Fitting a minibinder to a Scopulibacillus thioredoxin

A methionine near the end of a helix offered its long, oily side chain to anything approaching this site on the target, a thiol-disulfide isomerase/thioredoxin from Scopulibacillus. The structures and binding effects described here may be plausible, but all were computed and none was measured.

Target sequence: MKELSEHHFEASKADRDAALFFISPFCGTCQLAEKMLKVAVMTINPDLNVYKCRVSEWQRKVKDLRIHSVPCLVILQHGEVKDILYAFESVPKLCKVLGNFT

Starting binder, 82 residues: QQEEEEEEEELLREAIELFKEQYAEIAAKKGRDARGRIRIERENGGASIYDGDRKIVSRAPERSGFREFLRKMARALEKLEQ

Backbone model:
């Protein structure tokens, strides 16, 4: 899973379809969430643009979207926020969220 | 091609381990002990998954049907939740 910084995201200026997976180094459940997300992406569509985002490198977006907990998945379609997910309950539930993205 | 196959095999191993953990967790919420009962049978490039003697994921090829196997595992978890 590719890591993306807010600086590089803003520099592209493209309207994007992407999933931003927000994490921090002090997040005990983020590693399990990442494993679930990798499996779900492969199940639904391995060509989805999914990026690992360290909250410390996304200070503006974290504030603007009021992201208060990690792990957090933000779904963008055409540059607009379509969905924000905080609960990584299971692979099938992640697949449902990602299926709306394709 | 060979490097891509190795990556898919590693992801499949991770997916099977996640499946076992989630299946056991969901089953426990319903008062069922499924730990140690999940068994994978591999034959001729395909695999099936059992809960004891009950087949819960029908056989799918691990190479050409890799994503279909993943879908079947996700469906089995959905059915268990219901």
């Amino acid at each position: 899973m590719k890591e993306l910084s807010e600086h590089h995201f803003e520099a592209s200026k493209a309207d994007r379809d992407a999933a931003l997976f927000f994490i921090s180094p002090f997040c005990g459940t983020c590693q399990l969430a990442e494993k679930m997300l990798k499996v779900a992406v492969m199940t639904i569509n391995p060509d989805l643009n999914v990026y690992k985002c360290r909250v410390s490198e996304w200070q503006r977006k974290v504030k603007d979207l009021r992201i208060h907990s990690v792990p957090c998945l933000v779904i963008l379609q055409h540059g607009e926020v379509k969905d924000i997910l905080y609960a990584f309950e299971s692979v099938p539930k992640l697949c449902k969220v990602l299926g709306n993205f394709t | 091609q060979q490097e891509e196959e190795e990556e898919e095999e590693e992801l499949l191993r991770e997916a099977i381990e996640l499946f076992k953990e989630q299946y056991a967790e969901i089953a426990a919420k319903k008062g069922r002990d499924a730990r140690g009962r999940i068994r994978i049978e591999r034959e001729n490039g395909g695999a099936s998954i059992y809960d004891g003697d009950r087949k819960i994921v029908s056989r799918a090829p691990e190479r050409s049907g890799f994503r279909e196997f993943l879908r079947k595992m996700a469906r089995a978890l959905e059915k268990l939740e219901q």

That methionine, Met42, shared a helix with the target's Lys35, Met36, Lys38, Val39 and Thr43, while Ser90, Val91 and Pro92 formed an adjoining patch. The binder laid two helices across this surface. Each round made replacements in the reference, the best design so far, which was initially the starting binder.

Round 1 changed the binder's Gln22 to His and Met73 to Leu. Gln22 had rested against target Ser90 and hydrogen-bonded to the Val91 backbone, whereas Met73 had no lasting target contact. Predicted affinity was much lower. His22 kept the glutamine's contacts and Leu73 gained none, but binder Arg67 lost its hydrogen bond to target Ile44, and binder Glu78 left target Pro92. The second helix may have shifted.

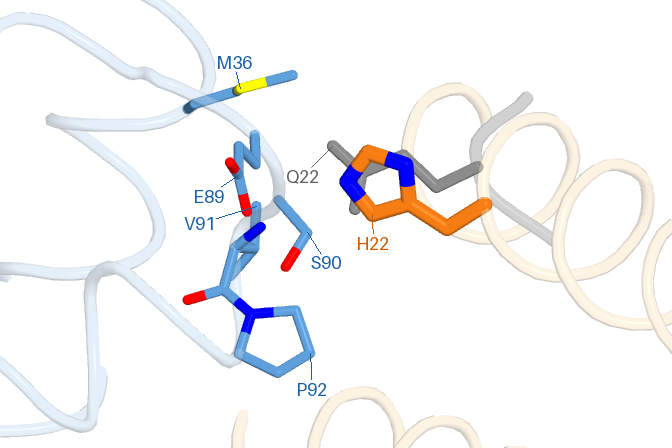
Gln22 to His near target Ser90 and Val91, with the old side chain gray, the new one orange and target residues blue. The close-ups each come from a single predicted structure, whose polar contacts are dashed; the discussion ignores those that don't recur across predictions.

Round 2 tried Ala15 to Leu and Leu18 to Glu. The alanine had touched target Val39, and the leucine target Lys35 and Met36. The modelled interface deteriorated badly, leaving no reliable binding arrangement. Leucine may have crowded a tight spot, and glutamate, although it can pair with lysine, probably suited the nonpolar Met36 poorly.

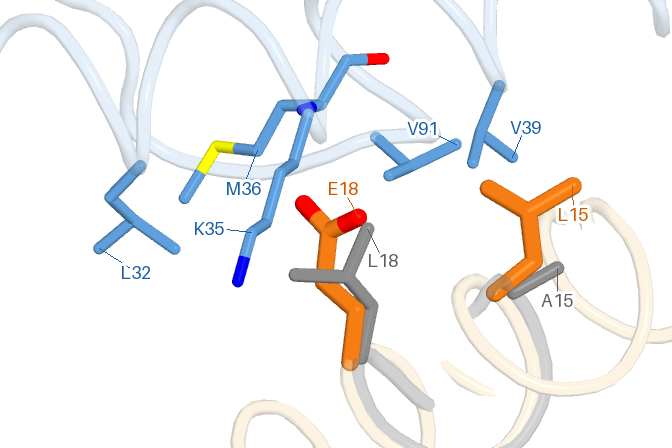
Leu18 to Glu and Ala15 to Leu, overlaid on the earlier pose, with target Lys35, Met36 and Val39.

Round 3 combined Phe66 to Met with Glu81 to Trp. Phe66 had leaned on target Met42, while Glu81 only grazed target Ser90 and Lys93. Computed binding went down. Met66 still reached Met42, and Trp81 found no stable partner. The contacts gave no clear explanation, though an exposed tryptophan adds hydrophobic surface for little return.

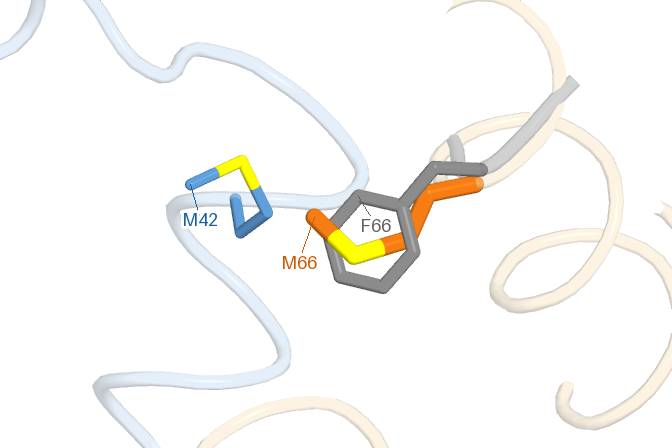
Phe66 to Met beside target Met42.

Round 4 changed Glu14 to Asp and Phe66 to Leu. Glu14 had not engaged the target consistently, and Phe66 lay against target Met42. Predicted affinity was higher, and this design became the reference. Asp14 now touched target Lys35, while Leu66 lost steady contact. Binder Arg67 settled against target Thr43, giving up Met42 and Pro46. The shorter acid perhaps sat better beside the positive lysine, but either replacement could have supplied the gain.

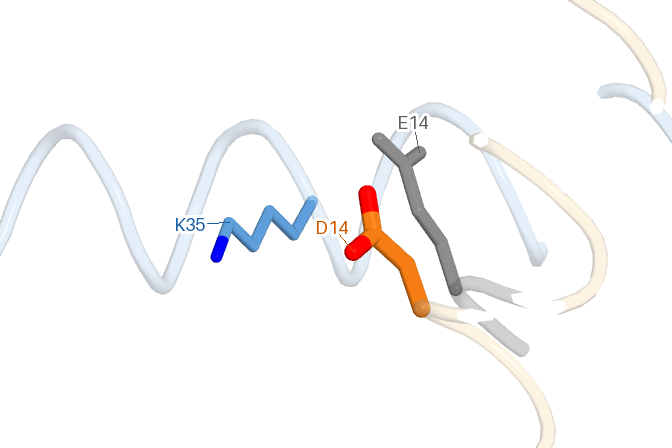
Glu14 to Asp beside target Lys35.

Round 5 introduced Arg67 to Trp and Leu70 to Ser. Arg67 had hydrogen-bonded to the backbone of target Thr43 and Ile44, and Leu70 had covered target Met42 and Thr43. The pair was expected to reduce affinity sharply, and the binder could not be placed with confidence. Backbone carbonyls at the end of a helix welcome donors such as arginine. Tryptophan probably served them poorly, while serine removed most of the leucine's nonpolar surface.

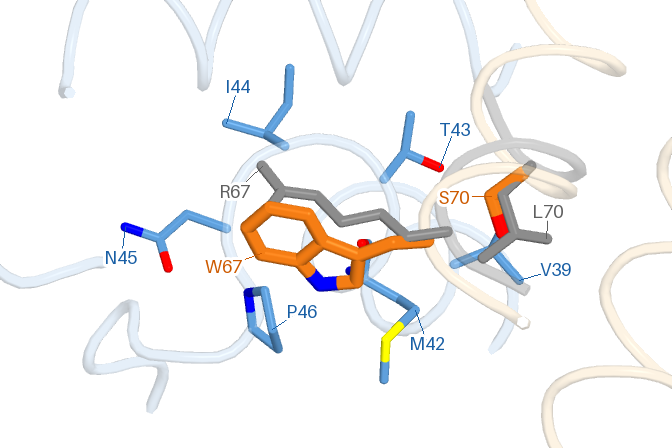
Arg67 to Trp and Leu70 to Ser, with target Met42, Thr43 and Ile44.

Round 6 made Leu18 to Trp, Gln22 to Asp and Leu70 to Asn together. On the target, Leu18 had met Lys35 and Met36, Gln22 had met Ser90 and Val91, and Leu70 had met Met42 and Thr43. Computed binding fell steeply, with no dependable complex. Excess bulk at 18, a short acid at 22 and polarity at 70 were all possible causes.

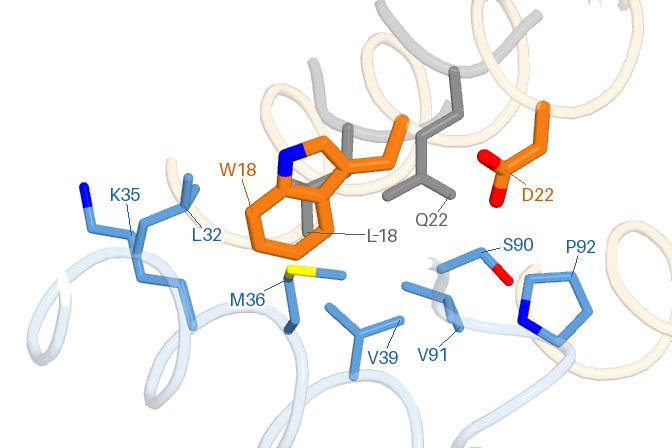
Leu18 to Trp and Gln22 to Asp, with target Lys35, Met36, Ser90 and Val91.

Round 7 paired Asp14 to Glu, beside target Lys35, with Leu70 to Arg, over target Met42 and Thr43. This was predicted to be very harmful, and the binder's position became uncertain. Since the starting design had docked with Glu14, the likelier cause was a charge forced into the leucine's largely nonpolar seat.

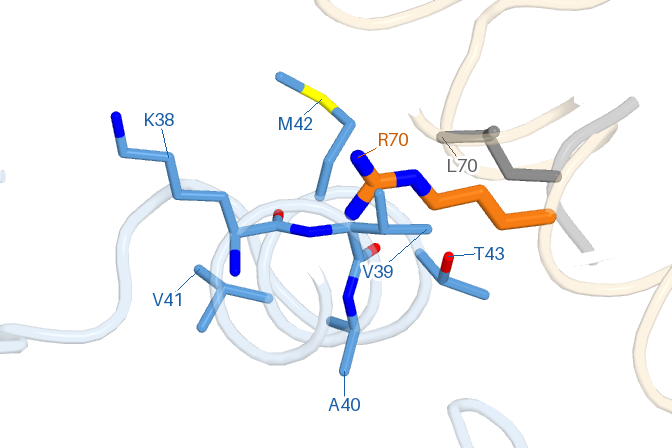
Leu70 to Arg, superimposed on the earlier pose, with target Val39, Met42 and Thr43.

Round 8 brought Asp14 to Gln, Ala15 to Ile and Ala74 to Leu. Asp14 had touched target Lys35, Ala15 had touched target Val39, and Ala74 had just brushed target Pro92. Predicted affinity was far lower. Yet Ile15 added target Met42, and Leu74 reached target Thr43, Pro92 and Cys95. Meanwhile Gln14 left Lys35, and binder Arg67 and Arg71 no longer rested against Thr43. The larger side chains may have wedged the helices out of position, so added contact need not mean a better fit.

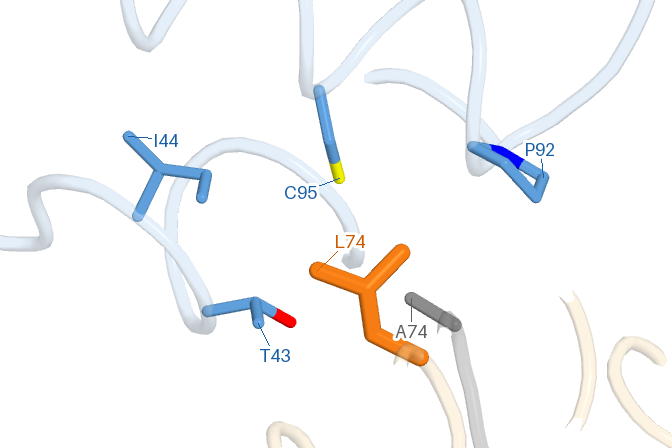
Ala74 to Leu among target Thr43, Ile44, Pro92 and Cys95.

Round 9 changed Leu18 to Ile, Gln22 to Arg and Leu77 to Ile. Leu18 had contacted target Lys35 and Met36, Gln22 target Ser90 and Val91, and Leu77 target Pro92. The modelled interface improved, and all three entered the reference. The isoleucines kept the same partners. Arg22 stayed on Ser90 but lost the Val91 hydrogen bond and approached the like charge of target Lys93, which hardly explained a gain. Elsewhere, binder Asp14 formed a salt bridge with Lys35 and binder Arg67 moved from target Thr43 to Met42, suggesting a more favorable overall seating.

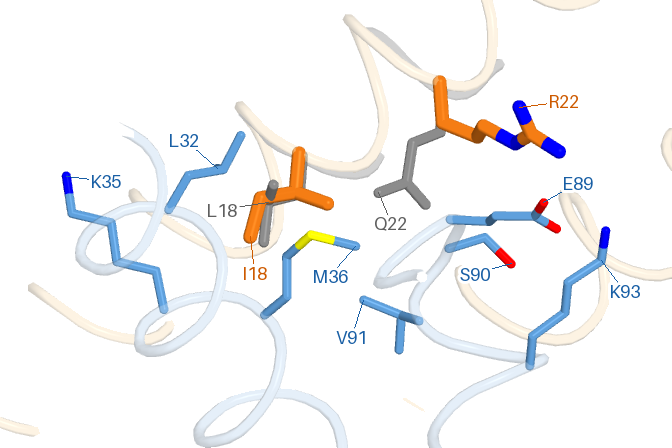
Leu18 to Ile and Gln22 to Arg, with target Lys35, Met36, Ser90 and Lys93.

Round 10 tested Arg67 to Leu and Ile77 to Leu. Arg67 had hydrogen-bonded to the backbone of target Met42 and Ile44 and lain along Pro46, while Ile77 touched target Pro92. Computed binding dropped greatly, and no trustworthy pose emerged. Earlier references had docked with Leu77, so suspicion fell on Leu67, whose side chain cannot donate hydrogen bonds.

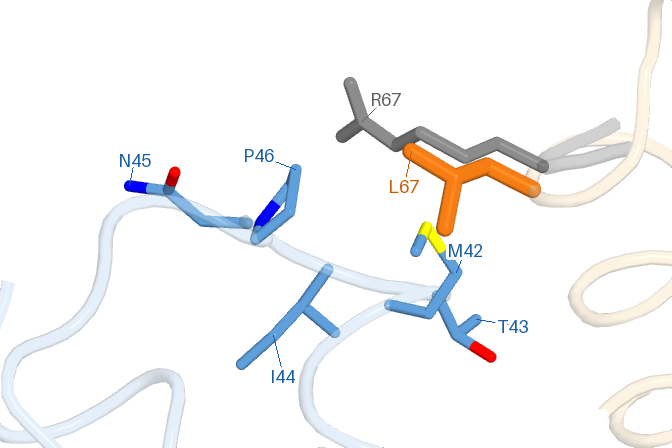
Arg67 to Leu, overlaid on the earlier pose, with target Met42, Ile44 and Pro46.

Round 11 made Leu11 to Ile and Arg59 to Trp. Leu11 had spanned target Lys38, Val39 and Met42, whereas Arg59, in a binder loop, had no regular target partner. The pair was expected to enhance affinity and was carried forward. Ile11 kept only Val39 and Met42, Trp59 remained unengaged, and binder Asp14 lost its salt bridge. These contacts did not account for the gain, which could have come from either replacement.

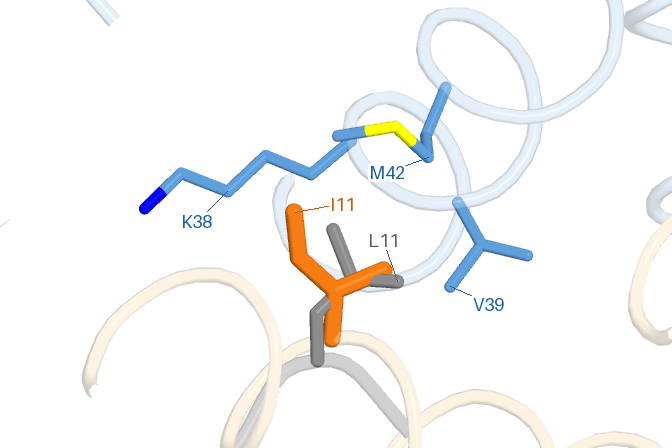
Leu11 to Ile beside target Lys38, Val39 and Met42.

Round 12 tried Arg22 to His and Arg71 to Asn. Arg22 had rested on target Ser90, and Arg71 had both touched target Thr43 and hydrogen-bonded to its backbone. The modelled interface deteriorated markedly. His22 retained Ser90, but Asn71 scarcely reached Thr43, and binder Glu81 lost a hydrogen bond it had by then formed with Ser90. Asparagine was probably too short to stand in for arginine.

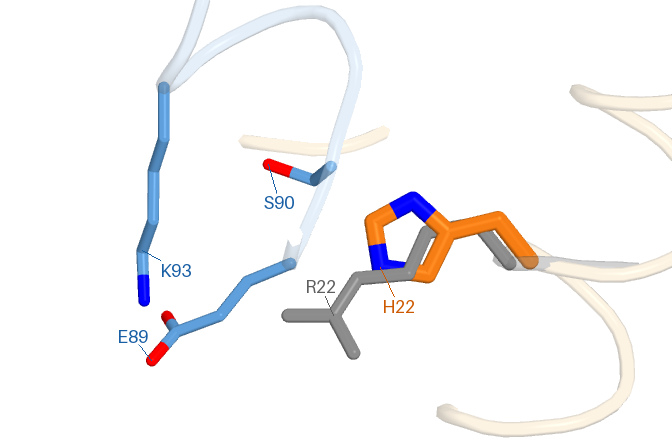
Arg22 to His near target Glu89, Ser90 and Lys93.

Round 13 combined Arg22 to Gln with Lys55 to Glu. Arg22 had sat against target Ser90 near Lys93, while Lys55, on a binder strand, lacked stable target contact. Predicted affinity was lower. Gln22 still touched Ser90, but binder Leu66, which reached target Met42 in the reference, withdrew. Any relief of charge repulsion was apparently outweighed, perhaps by the charge reversal at 55 or the loss of arginine's length.

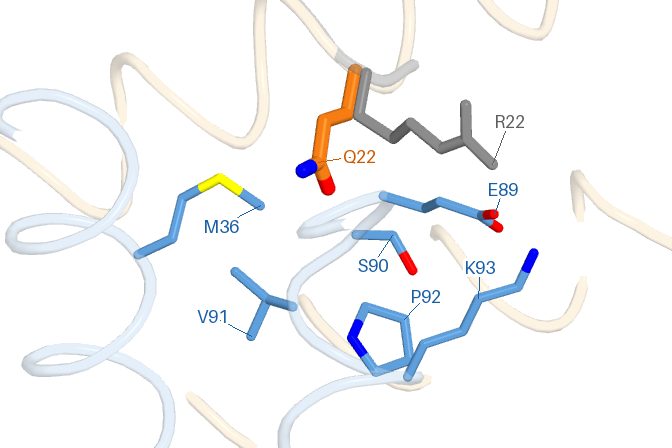
Arg22 to Gln near target Ser90, Val91 and Lys93.

Round 14 introduced Leu70 to Tyr and Arg71 to Thr. Leu70 had covered target Met42 and Thr43, and Arg71 had held the Thr43 backbone. The pair was predicted to be harmful. Tyr70 kept the leucine's partners, but Thr71 only skimmed Thr43, and binder Leu66 and Arg67 came away from Met42. The ring seemed to preserve packing that serine, asparagine and arginine had not, while possibly displacing its neighbors.

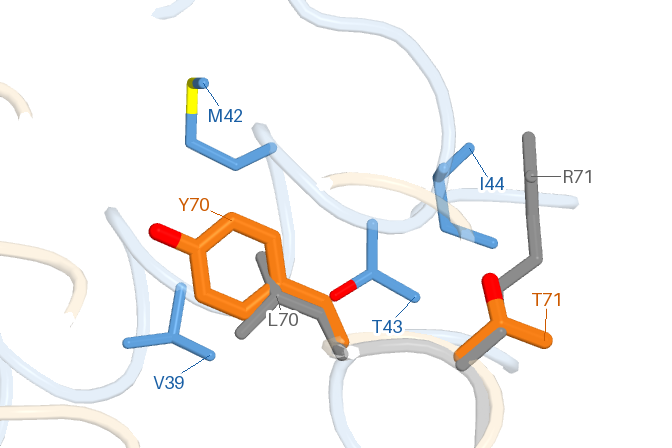
Leu70 to Tyr and Arg71 to Thr, with target Val39, Met42 and Thr43.

Round 15 changed Asp14 to Gly and Arg67 to Tyr. The aspartate had touched target Lys35, and the arginine had held the backbone of target Met42 and Ile44. Computed binding went far down, with no well-defined pose. Glycine may have loosened the first helix, and tyrosine, like tryptophan and leucine, lacked the charged, hydrogen-bonding tip that position 67 seemed to need.

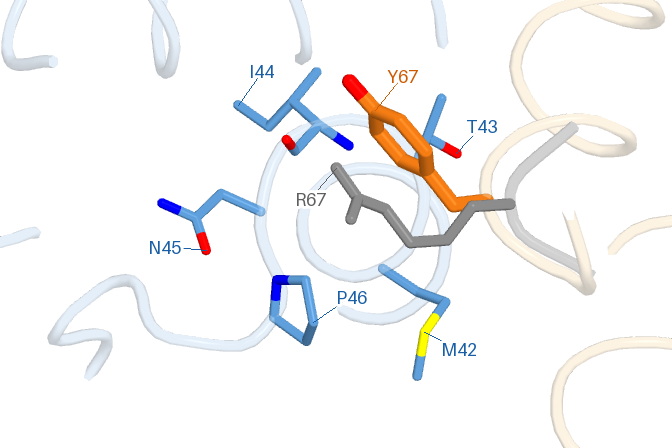
Arg67 to Tyr, laid over the earlier pose, with target Met42, Ile44 and Pro46.

Round 16 made Arg22 to Gln, Ile26 to Ala and Glu62 to Lys. Only Arg22 had contacted the target consistently, at Ser90. The set was expected to reduce affinity. Gln22 recovered the hydrogen bond to target Val91, Ala26 and Lys62 stayed unengaged, and binder Arg67 traded target Met42 and Pro46 for Thr43. A similar shift had accompanied a predicted gain in round 4, so the cause remained unclear.

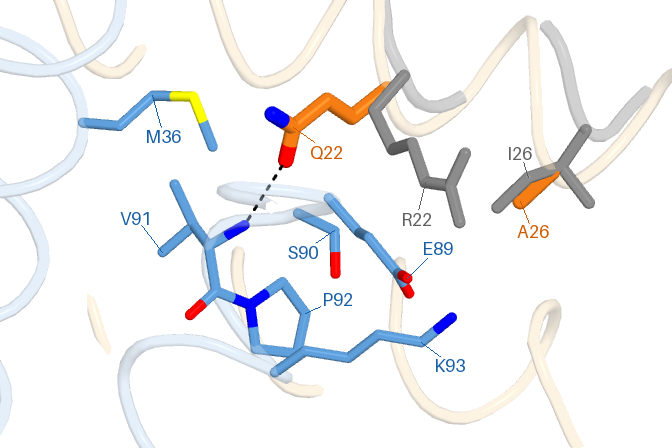
Arg22 to Gln and Ile26 to Ala, with target Ser90, Val91 and Lys93.

Round 17 paired Asp14 to Glu with Arg71 to Ile, at residues that had engaged target Lys35 and Thr43 respectively. The modelled interface deteriorated. Both new residues touched the same partners, but isoleucine's side chain could not hydrogen-bond to the backbone. Binder Ile11 also lost target Val39, and binder Leu66 and Arg67 no longer pressed on target Met42, suggesting a looser fit along the helix.

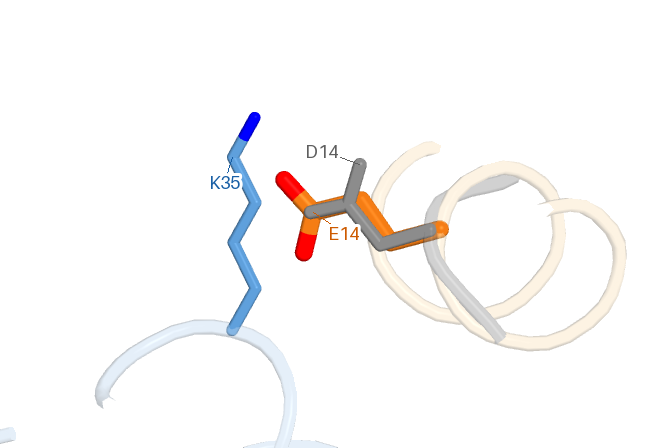
Asp14 to Glu beside target Lys35.

Round 18 tested Ile11 to Leu, Arg22 to Tyr and Arg71 to Ala. Ile11 had touched target Val39 and Met42, Arg22 target Ser90, and Arg71 target Thr43. Predicted affinity was much lower. Leu11 regained target Lys38, Tyr22 kept Ser90 and binder Asp14 recovered its salt bridge, but Ala71 hardly reached Thr43. Binder Leu66 also left Met42, and binder Glu81 lost its bond to Ser90. Shortening residue 71 plausibly contributed, as might a ring at 22.

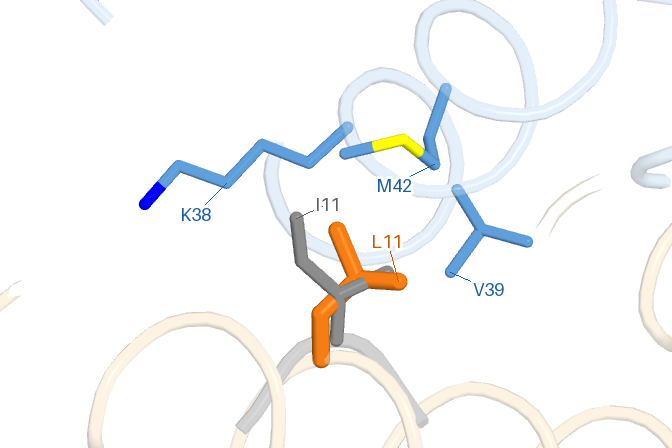
Ile11 to Leu beside target Lys38, Val39 and Met42.

The best design was the reference from round 11, with much higher predicted affinity than the start. It carried Leu11 to Ile, Glu14 to Asp, Leu18 to Ile, Gln22 to Arg, Arg59 to Trp, Phe66 to Leu and Leu77 to Ile.

Final sequence: QQEEEEEEEEILRDAIEIFKERYAEIAAKKGRDARGRIRIERENGGASIYDGDRKIVSWAPERSGLREFLRKMARAIEKLEQ

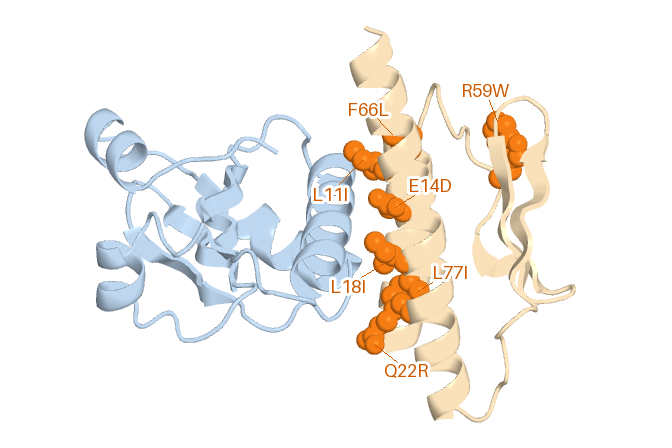
The whole final complex, with the target pale blue, the binder pale orange and side chains that differ from the start as orange spheres.

Because replacements always came in groups, the preferences at individual positions remained inferences. The predictions favored medium-sized aliphatic side chains on the binder: Ile11 over target Val39 and Met42, Ile18 against Lys35 and Met36, Leu66 and Leu70 around Met42, and Ile77 on Pro92. Small alanines at binder positions 15 and 74 appeared to let the helices sit close. Around this core, the favored polar residues were Asp14 beside target Lys35, Arg22 and Glu81 beside target Ser90, and especially Arg67 and Arg71, which reached the target backbone from Met42 to Ile44.

The predictions argued against replacing either of those backbone-binding arginines, enlarging the alanines, putting a small polar or charged residue at 70, or placing an acid or an aromatic ring at 18 or 22. They favored a snug nonpolar face over the target's helix, with long, positively charged hydrogen-bond donors at its end.